# Nanobody substitutions against a cyanobacterial Hpt domain

The target is an Hpt domain-containing protein from the Cyanobacteriota/Melainabacteria group.

Target sequence, possibly one domain of the protein: MGPSVVEESTIPALPDAPVNLKELEQALEIDGAHEIAAGFLEDVASIPEKLSRAVNSKDKEAIRSAAHLLKGCCLIIMAQDTAEKAARMERQAGSGELEHCEQLLPELLQSLQKTVKCLEAYIDES

Starting nanobody, numbered sequentially along the chain: QVQLVESGGGLVQAGGSLRLSCAASGSDDFGGPVGWYRQAPGKQRELVAAIFFSGGTAYADSVKGRFTLSRDNAKNTVYLQMNSLKPEDTAVYYCNVFSDGGYWGQGTQVTVSS

The predicted pose of the binder on its target:
């Protein structure tokens, strides 16, 4: 019985582990995990700029859309902390709580950067 | 909001093919990545294949070379083409995009007889 995304939600560790690579490799084998990590890096490359611009211009729909995409990418790669923050920003933008989006943005971008660096190191490890 | 609806399952003999579809039930939320998962009786749900918006795909080792993901932007639909099916592919297949709390539909049953 292999681990699953649900089982990782019960781990008490702090979110300093941006991606559960062990679980990802168990789900997809090592070649699949490398391929999906590369796909993630491509899909999220423009999101930091898009989010920053949308938040600065108070563009509710742009914030919601970019956060929704980021949440989706993070759930597939099992990056739970970034996914949770993206989901929160998506909800805040959807309800018009743009000041909360402004407050969350630095934390979300920092979490995403940690996830990106983790996956870049993973791909380089071959 | 948006729900993903899976279809295309059925009963097929080993070596056969099926094409599963995953379509959005809402208006505009199909602009992100899609994962296909399966759950066999008594087993945990497992990721089978994923496709990112950029078109990058990944496959579980057990299905590489036999399963192919594709997207049809005009229909807001993702397809999973399953060839060379084996009895161990028998499962309920689910697609998932992204929603709060990991929203799952009913899935579509795939049964592969020997």
């Amino acid at each position: 019985m292999g681990p699953s995304v649900v089982e990782e939600s019960t781990i008490p560790a702090l979110p300093d582990a941006p991606v559960n690579l062990k679980e990802l490799e168990q789900a997809l084998e090592i070649d699949g995990a490398h391929e999906i990590a590369a796909g993630f890096l491509e899909d999220v490359a423009s999101i930091p700029e898009k989010l920053s611009r949308a938040v600065n211009s108070k563009d509710k729909e742009a914030i919601r859309s970019a956060a929704h995409l980021l949440k989706g990418c993070c759930l597939i790669i099992m990056a739970q902390d970034t996914a949770e923050k993206a989901a929160r920003m998506e909800r805040q933008a959807g309800s018009g709580e743009l000041e909360h989006c402004e407050q969350l943005l630095p934390e979300l971008l920092q979490s995403l950067q940690k996830t990106v660096k983790c996956l870049e190191a993973y791909i380089d490890e071959s | 909001q948006v729900q993903l609806v899976e279809s295309g399952g059925g009963l097929v003999q080993a070596g056969g093919s099926l094409r599963l579809s995953c379509a959005a039930s809402g208006s505009d939320d199909f602009g992100g990545p899609v994962g296909w998962y399966r759950q066999a009786p008594g087993k945990q749900r497992e990721l089978v294949a994923a496709i990112f918006f950029s078109g990058g795909t990944a496959y579980a080792d057990s299905v590489k070379g036999r399963f192919t993901l594709s997207r049809d932007n005009a229909k807001n639909t993702v397809y999973l083409q399953m060839n060379s099916l084996k009895p161990e592919d028998t499962a309920v297949y689910y697609c998932n995009v992204f929603s709060d709390g990991g929203y799952w539909g009913q899935g579509t049953q795939v049964t592969v007889s020997s």

All structures and outcomes here are computed predictions, with no laboratory measurement behind them.

## Mutant 1

With p.Phe52Ile/p.Ala58Gln, predicted binding is weaker than for the starting nanobody, which remains the reference. In that design, CDR2 residue Phe52 rests against the target's helical residues Ile36, Gly39, Phe40, Asp43, Cys73 and Ile76, while the binder's Ala58 meets Ile36. The mutant has no reliable modelled pose. A shorter, branched isoleucine may cover this largely nonpolar patch poorly, or glutamine may crowd its edge.

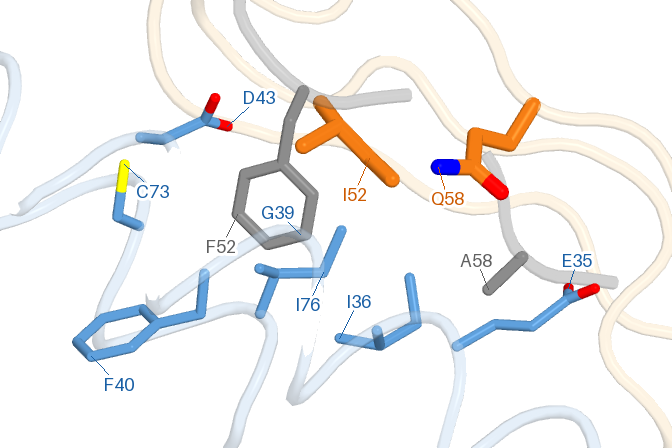
Substitutions p.Phe52Ile/p.Ala58Gln near target Ile36, Phe40 and Ile76, with old side chains gray, new ones orange and target residues blue. Here and below, any dashes link polar atoms that lie close in one sampled model; a bond that most other predictions lack is treated as absent in the text.

## Mutant 2

The pair p.Phe53Ile/p.Ser99Ala is predicted to stabilize the complex and becomes the reference. In CDR2, Phe53 offers only a backbone hydrogen bond to target Asp43. Isoleucine keeps it and also nestles against target Asp43 and Leu69. CDR3 position 99 just grazes target Lys71 and Leu75 either way, and binder Phe52 loses contact with Cys73. The added packing at 53 is a plausible, though not isolated, source of the gain.

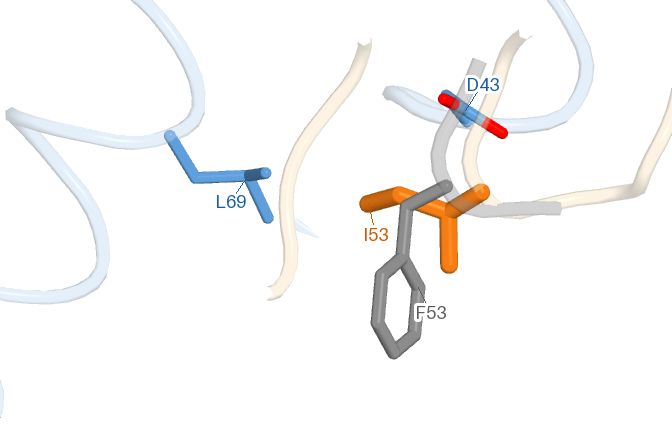
Substitution p.Phe53Ile beside target Asp43 and Leu69.

## Mutant 3

The p.Gly32Tyr/p.Phe52Tyr mutant is predicted to bind much more weakly than the reference. CDR1 residue Gly32 ordinarily skims target Leu69, and tyrosine adds a large ring there. At binder position 52, it brings a hydroxyl to the nonpolar surface around target Ile36, Phe40 and Ile76. Either could be costly, but the mutant's placement is too uncertain to tell.

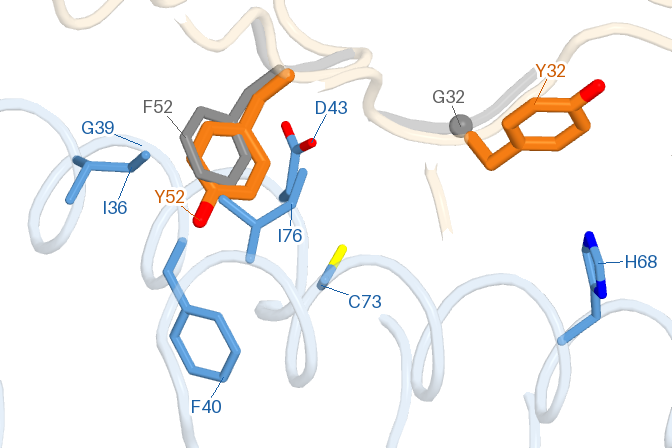
Substitutions p.Gly32Tyr/p.Phe52Tyr with target Ile36, Phe40, His68 and Ile76.

## Mutant 4

Introducing p.Ala50Tyr/p.Thr57Asn is predicted to destabilize the complex severely. Both CDR2 residues make only glancing contact in the reference, Ala50 with target Ile36 and Ile76, and Thr57 with target Glu35. The mutant cannot be positioned with confidence. Light contact need not mean spare room, and tyrosine may not fit where a methyl group does.

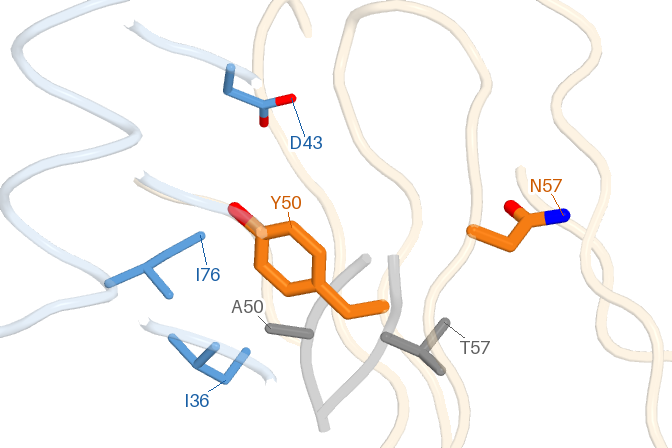
Substitutions p.Ala50Tyr/p.Thr57Asn with target Ile36, Asp43 and Ile76.

## Mutant 5

For p.Ser54Asp/p.Val97Thr, predicted binding is far weaker. Ser54 in CDR2 lies against target Glu42 and hydrogen-bonds to Asp43 through both backbone and side chain. Aspartate would put a negative charge beside these acids, so repulsion is a reasonable inference, although no dependable pose emerges. Threonine also adds polarity in CDR3, where Val97 brushes target Gly72, Leu75 and Ile76.

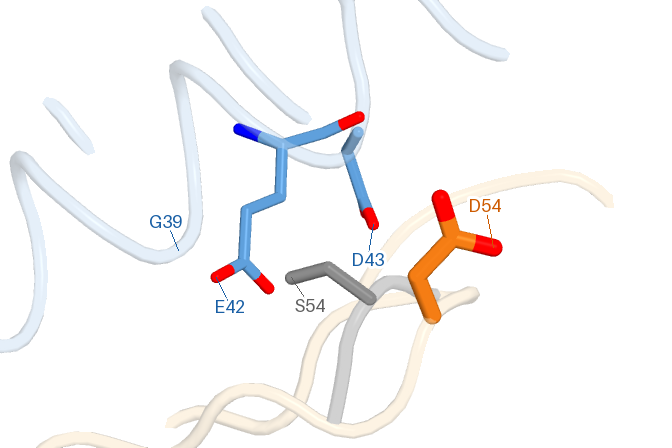
Substitution p.Ser54Asp near target Gly39, Glu42 and Asp43.

## Mutant 6

Combining p.Val34Thr/p.Ala58Thr gives much weaker predicted binding. In the reference, CDR1 residue Val34 only just reaches target Ile76, and CDR2 residue Ala58 sits against target Glu35 and Ile36. The mutant's contacts cannot be modelled reliably. Added bulk at 58 may hold CDR2 off the helix, while a hydroxyl at 34 may unsettle the nanobody's own packing.

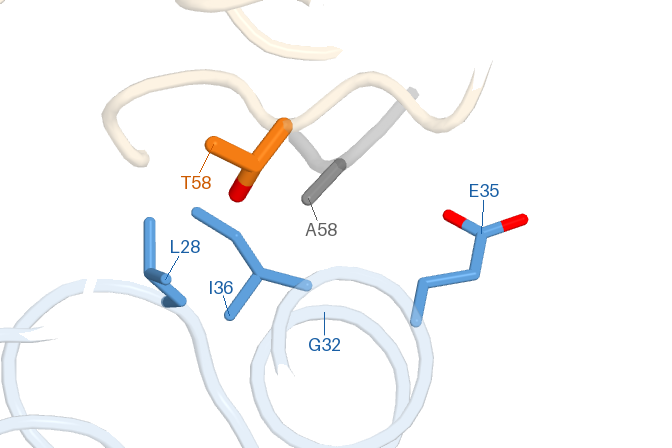
Substitution p.Ala58Thr near target Leu28, Gly32, Glu35 and Ile36.

## Mutant 7

The substitutions p.Phe52His/p.Asp100Phe are predicted to destabilize the complex greatly. Histidine puts a smaller, polar ring where binder Phe52 covers target Ile36, Phe40 and Ile76, probably a poor match. CDR3 residue Asp100 forms a salt bridge with target Arg91 in the starting design, but in this reference it merely brushes Ala87. With no trustworthy pose, the effect of phenylalanine there is unknown.

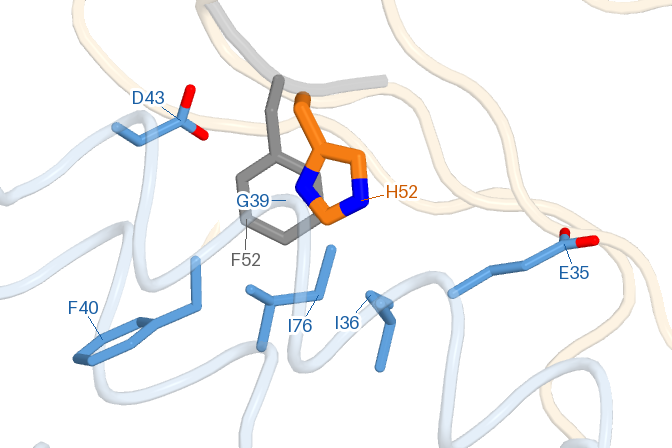
Substitution p.Phe52His among target Ile36, Gly39, Phe40, Asp43 and Ile76.

## Mutant 8

A nanobody carrying p.Pro33Phe/p.Thr57Lys is predicted to bind far more weakly. Pro33 in CDR1 normally fits against target Gly72, Cys73 and Ile76. Phenylalanine is also nonpolar, but is much larger and lacks proline's backbone constraint. Lysine at binder position 57 could in principle pair with nearby target Glu35, yet the model settles on no convincing arrangement.

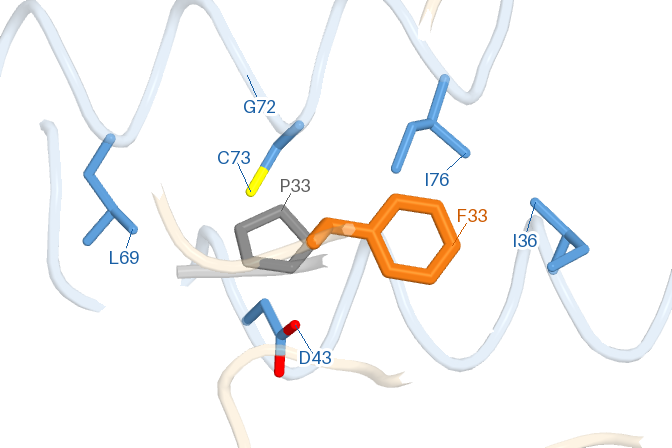
Substitution p.Pro33Phe near target Gly72, Cys73 and Ile76.

## Mutant 9

With p.Phe52His/p.Ile53His, predicted binding is again much weaker. Polar rings replace both binder Phe52, on the patch around target Phe40, and Ile53, against target Asp43 and Leu69. The binding geometry is unresolved. Since His52 also appears in mutant 7, suspicion falls on it, though it is never tested alone.

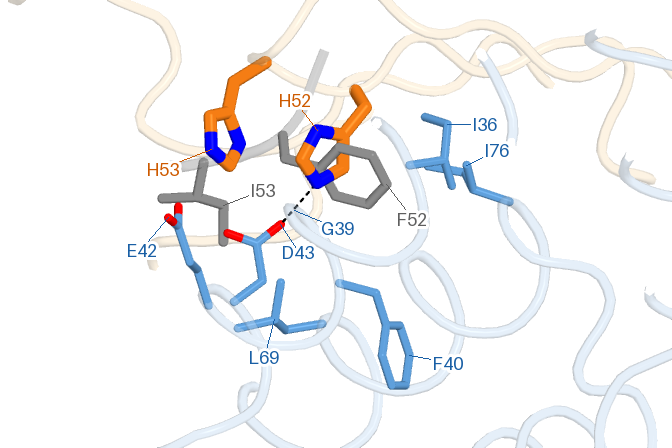
Substitutions p.Phe52His/p.Ile53His with target Ile36, Phe40, Asp43 and Leu69.

## Mutant 10

The pair p.Pro33Gln/p.Phe52Trp is predicted to destabilize the complex. Binder Gln33 hydrogen-bonds to target Asp43 and the Cys73 backbone and stays against Cys73, but gives up proline's contacts with Gly72 and Ile76. Binder Trp52 keeps phenylalanine's contacts and extends to target Cys73 and Ile77. These additions do not explain the loss; perhaps burying a polar amide or losing proline's rigidity outweighs them.

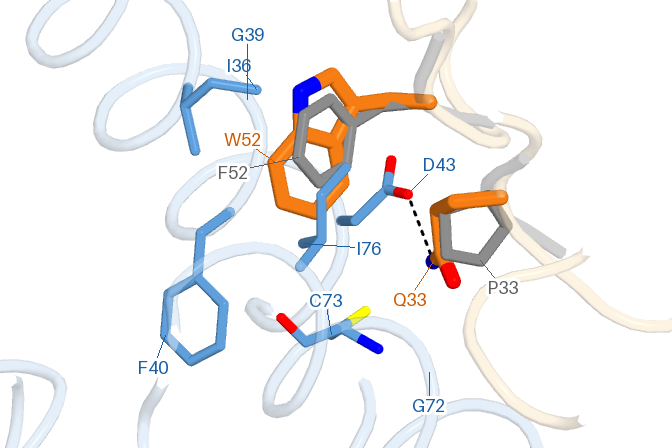
Substitutions p.Pro33Gln/p.Phe52Trp with target Phe40, Asp43, Gly72, Cys73 and Ile76.

## Mutant 11

Predicted binding is far weaker for p.Pro33Glu/p.Ile53Leu. Glutamate replaces the binder proline that meets target Gly72, Cys73 and Ile76, bringing negative charge close to Asp43. Leucine reshapes the binder side chain lying against target Asp43 and Leu69. The charge seems the likelier problem, but no reliable pose is available to separate the effects.

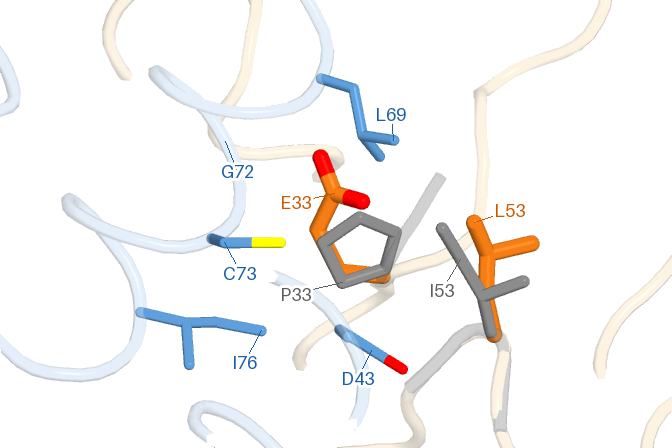
Substitutions p.Pro33Glu/p.Ile53Leu with target Asp43, Leu69, Cys73 and Ile76.

## Mutant 12

The p.Phe52Met/p.Ala58Gly mutant is predicted to bind much more tightly and becomes the reference. Binder Met52 retains phenylalanine's contacts with target Ile36, Gly39, Phe40, Asp43 and Ile76, and regains Cys73. Binder Gly58 gives up alanine's packing against target Glu35 and Ile36, only skimming Leu28, Gly32 and Ile36.

Elsewhere, binder Thr57 gains backbone and side-chain hydrogen bonds to target Glu35, and binder Lys64 forms a salt bridge with target Asp31. Flexible methionine and the removal of a methyl group may together let CDR2 seat better, though their shares are unknown.

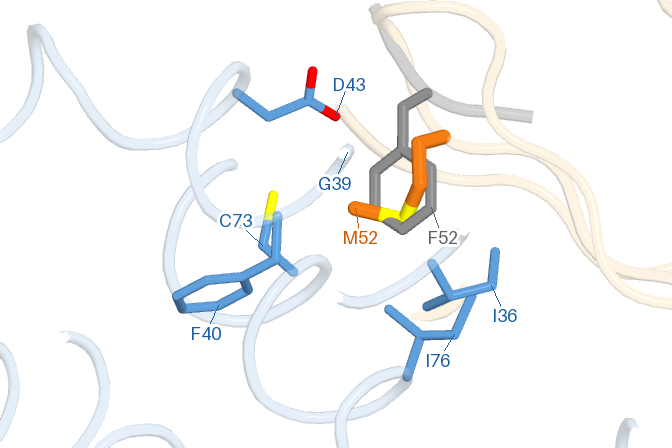
Substitution p.Phe52Met among target Ile36, Gly39, Phe40, Asp43, Cys73 and Ile76.

## Mutant 13

Against the new reference, p.Pro33Thr/p.Thr57Arg is predicted to bind more weakly. Binder Thr33 keeps target Cys73 and Ile76 but loses Gly72. Binder Arg57 retains only the backbone hydrogen bond to target Glu35, forming no salt bridge despite its charge. Binder Met52 also loses Ile76, and Ala99 loses the reference's packing against target His68 and backbone hydrogen bond to Lys71, suggesting a looser fit overall.

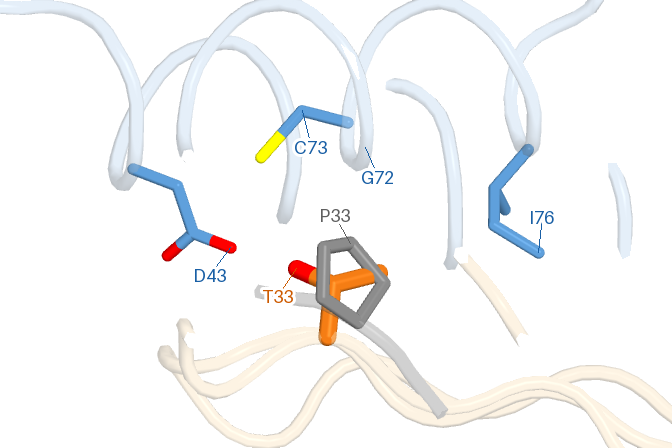
Substitution p.Pro33Thr with target Asp43, Gly72, Cys73 and Ile76.

## Mutant 14

The substitutions p.Gly31Ser/p.Ala50Leu are predicted to destabilize the complex. In CDR1, Gly31 lightly meets target His68 and Leu69, whereas serine makes no consistent contact. Binder Leu50 keeps alanine's contact with target Ile76 and adds Leu28, but the salt bridge from binder Lys64 to target Asp31 disappears. The larger side chain may nudge the partners out of their best alignment.

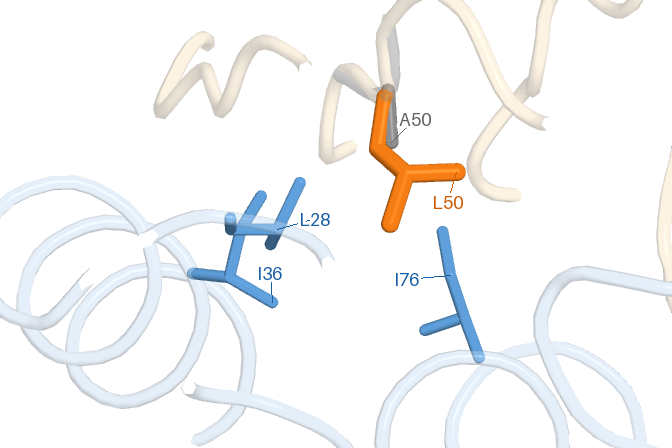
Substitution p.Ala50Leu near target Leu28, Ile36 and Ile76, with the old binder superimposed on the new pose.

## Mutant 15

With p.Ile53Val/p.Gly56Asn, predicted binding is stronger, and this mutant becomes the reference. Binder Val53 keeps the backbone hydrogen bond and packing with target Asp43 but no longer reaches Leu69. Where CDR2 residue Gly56 only grazes target Glu35 and Ile36, asparagine hydrogen-bonds to the backbone and side chain of Glu35 and rests against Gly39.

Framework Leu47 gains target Ala27, while binder Pro33 and Ala50 ease off Ile76 and Ser54 loses its side-chain bond to Asp43. The new bonds from Asn56 plausibly outweigh these losses, though the substitutions are not tested separately.

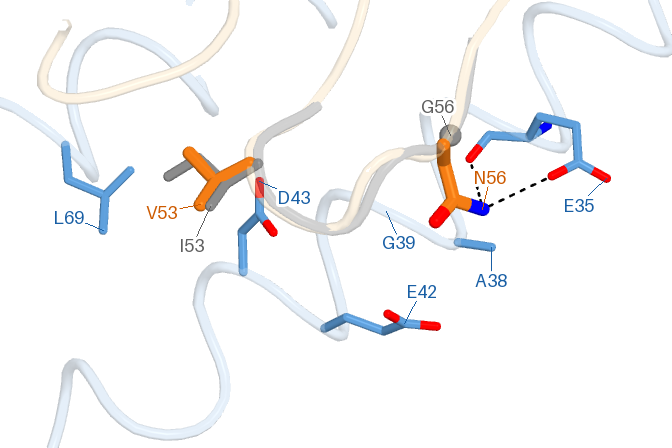
Substitutions p.Ile53Val/p.Gly56Asn with target Glu35, Gly39, Asp43 and Leu69.

## Mutant 16

The pair p.Gly32Pro/p.Pro33Asp is predicted to destabilize the complex sharply. Binder position 32 still just skims target Leu69. Binder Asp33 keeps proline's contact with target Cys73, loses Gly72 and presses against the like-charged Asp43. The pose shifts, and binder Met52 loses target Asp43, Cys73 and Ile76. New contacts, including a salt bridge from binder Lys64 to target Glu29, do not compensate. Repulsion and an altered CDR1 backbone may both contribute.

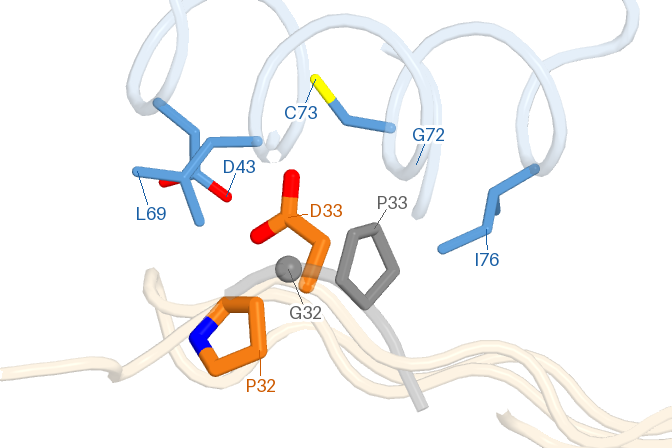
Substitutions p.Gly32Pro/p.Pro33Asp with target Asp43, Leu69, Gly72 and Cys73.

## Mutant 17

The p.Ala50Asn/p.Ala99Gly mutant is predicted to bind far more weakly, so the reference stays. Binder Asn50 presses a polar amide against target Leu28 and Ile76, which alanine only brushes. Binder Gly99 keeps the backbone hydrogen bond to target Lys71 but loses packing against His68. Binder Pro33 and Asn56 gain packing against Ile76 and Glu35 respectively, while Leu47 loses target Ala27 and Leu28. Poorly matched polarity and a more flexible CDR3 are both possible causes.

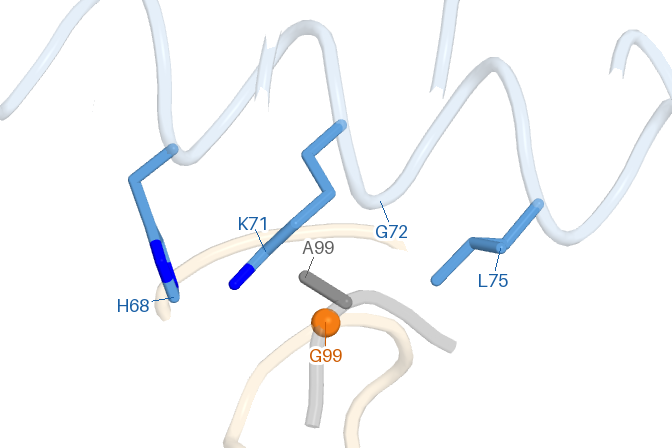
Substitution p.Ala99Gly near target His68, Lys71, Gly72 and Leu75.

## What the predictions favor

The best design overall is mutant 15, carrying p.Phe52Met/p.Phe53Val/p.Gly56Asn/p.Ala58Gly/p.Ser99Ala. It is predicted to bind much more tightly than the starting nanobody, with a confidently modelled interface.

Final sequence: QVQLVESGGGLVQAGGSLRLSCAASGSDDFGGPVGWYRQAPGKQRELVAAIMVSGNTGYADSVKGRFTLSRDNAKNTVYLQMNSLKPEDTAVYYCNVFADGGYWGQGTQVTVSS

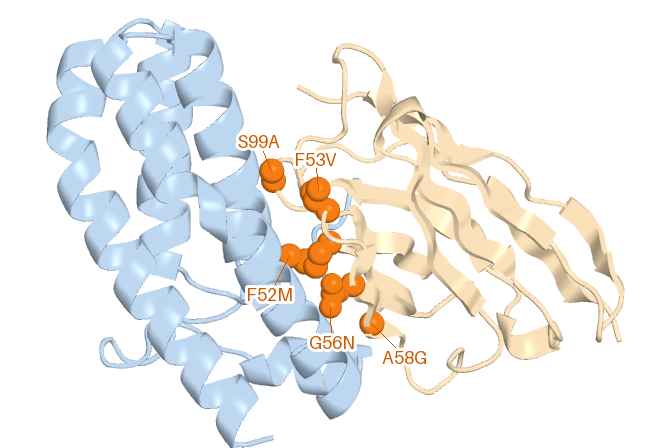
The whole final complex, with the target pale blue, the binder pale orange and side chains that differ from the start as orange spheres.

Because every mutant combines substitutions, preferences at single positions are inferences. CDR2 carries most of the modelled interface. The predictions favor flexible, nonpolar methionine at binder position 52, covering the target patch around Ile36, Phe40, Cys73 and Ile76. Next to it, they favor valine or isoleucine at 53 and serine at 54, whose backbones bond to target Asp43. Neutral, polar Asn56 suits target Glu35, with Thr57 retained and glycine at 58.

Around this core, the favored binder keeps Pro33 against target Gly72 and Cys73, and Leu47 against Ala27 and Leu28. In CDR3, Phe98 meets target Gly72 and Ile76, while Ala99 lies against His68 and bonds through its backbone to Lys71.

The predictions argue against acidic binder residues at 33 or 54, near target Asp43, and against polar rings at 52. Every mutant that replaces Pro33, enlarges Ala50 or Ala58, or puts a positive charge at 57 has weaker predicted binding. This target appears to favor a close fit of modest side chains and neutral hydrogen-bond donors over added bulk or charge.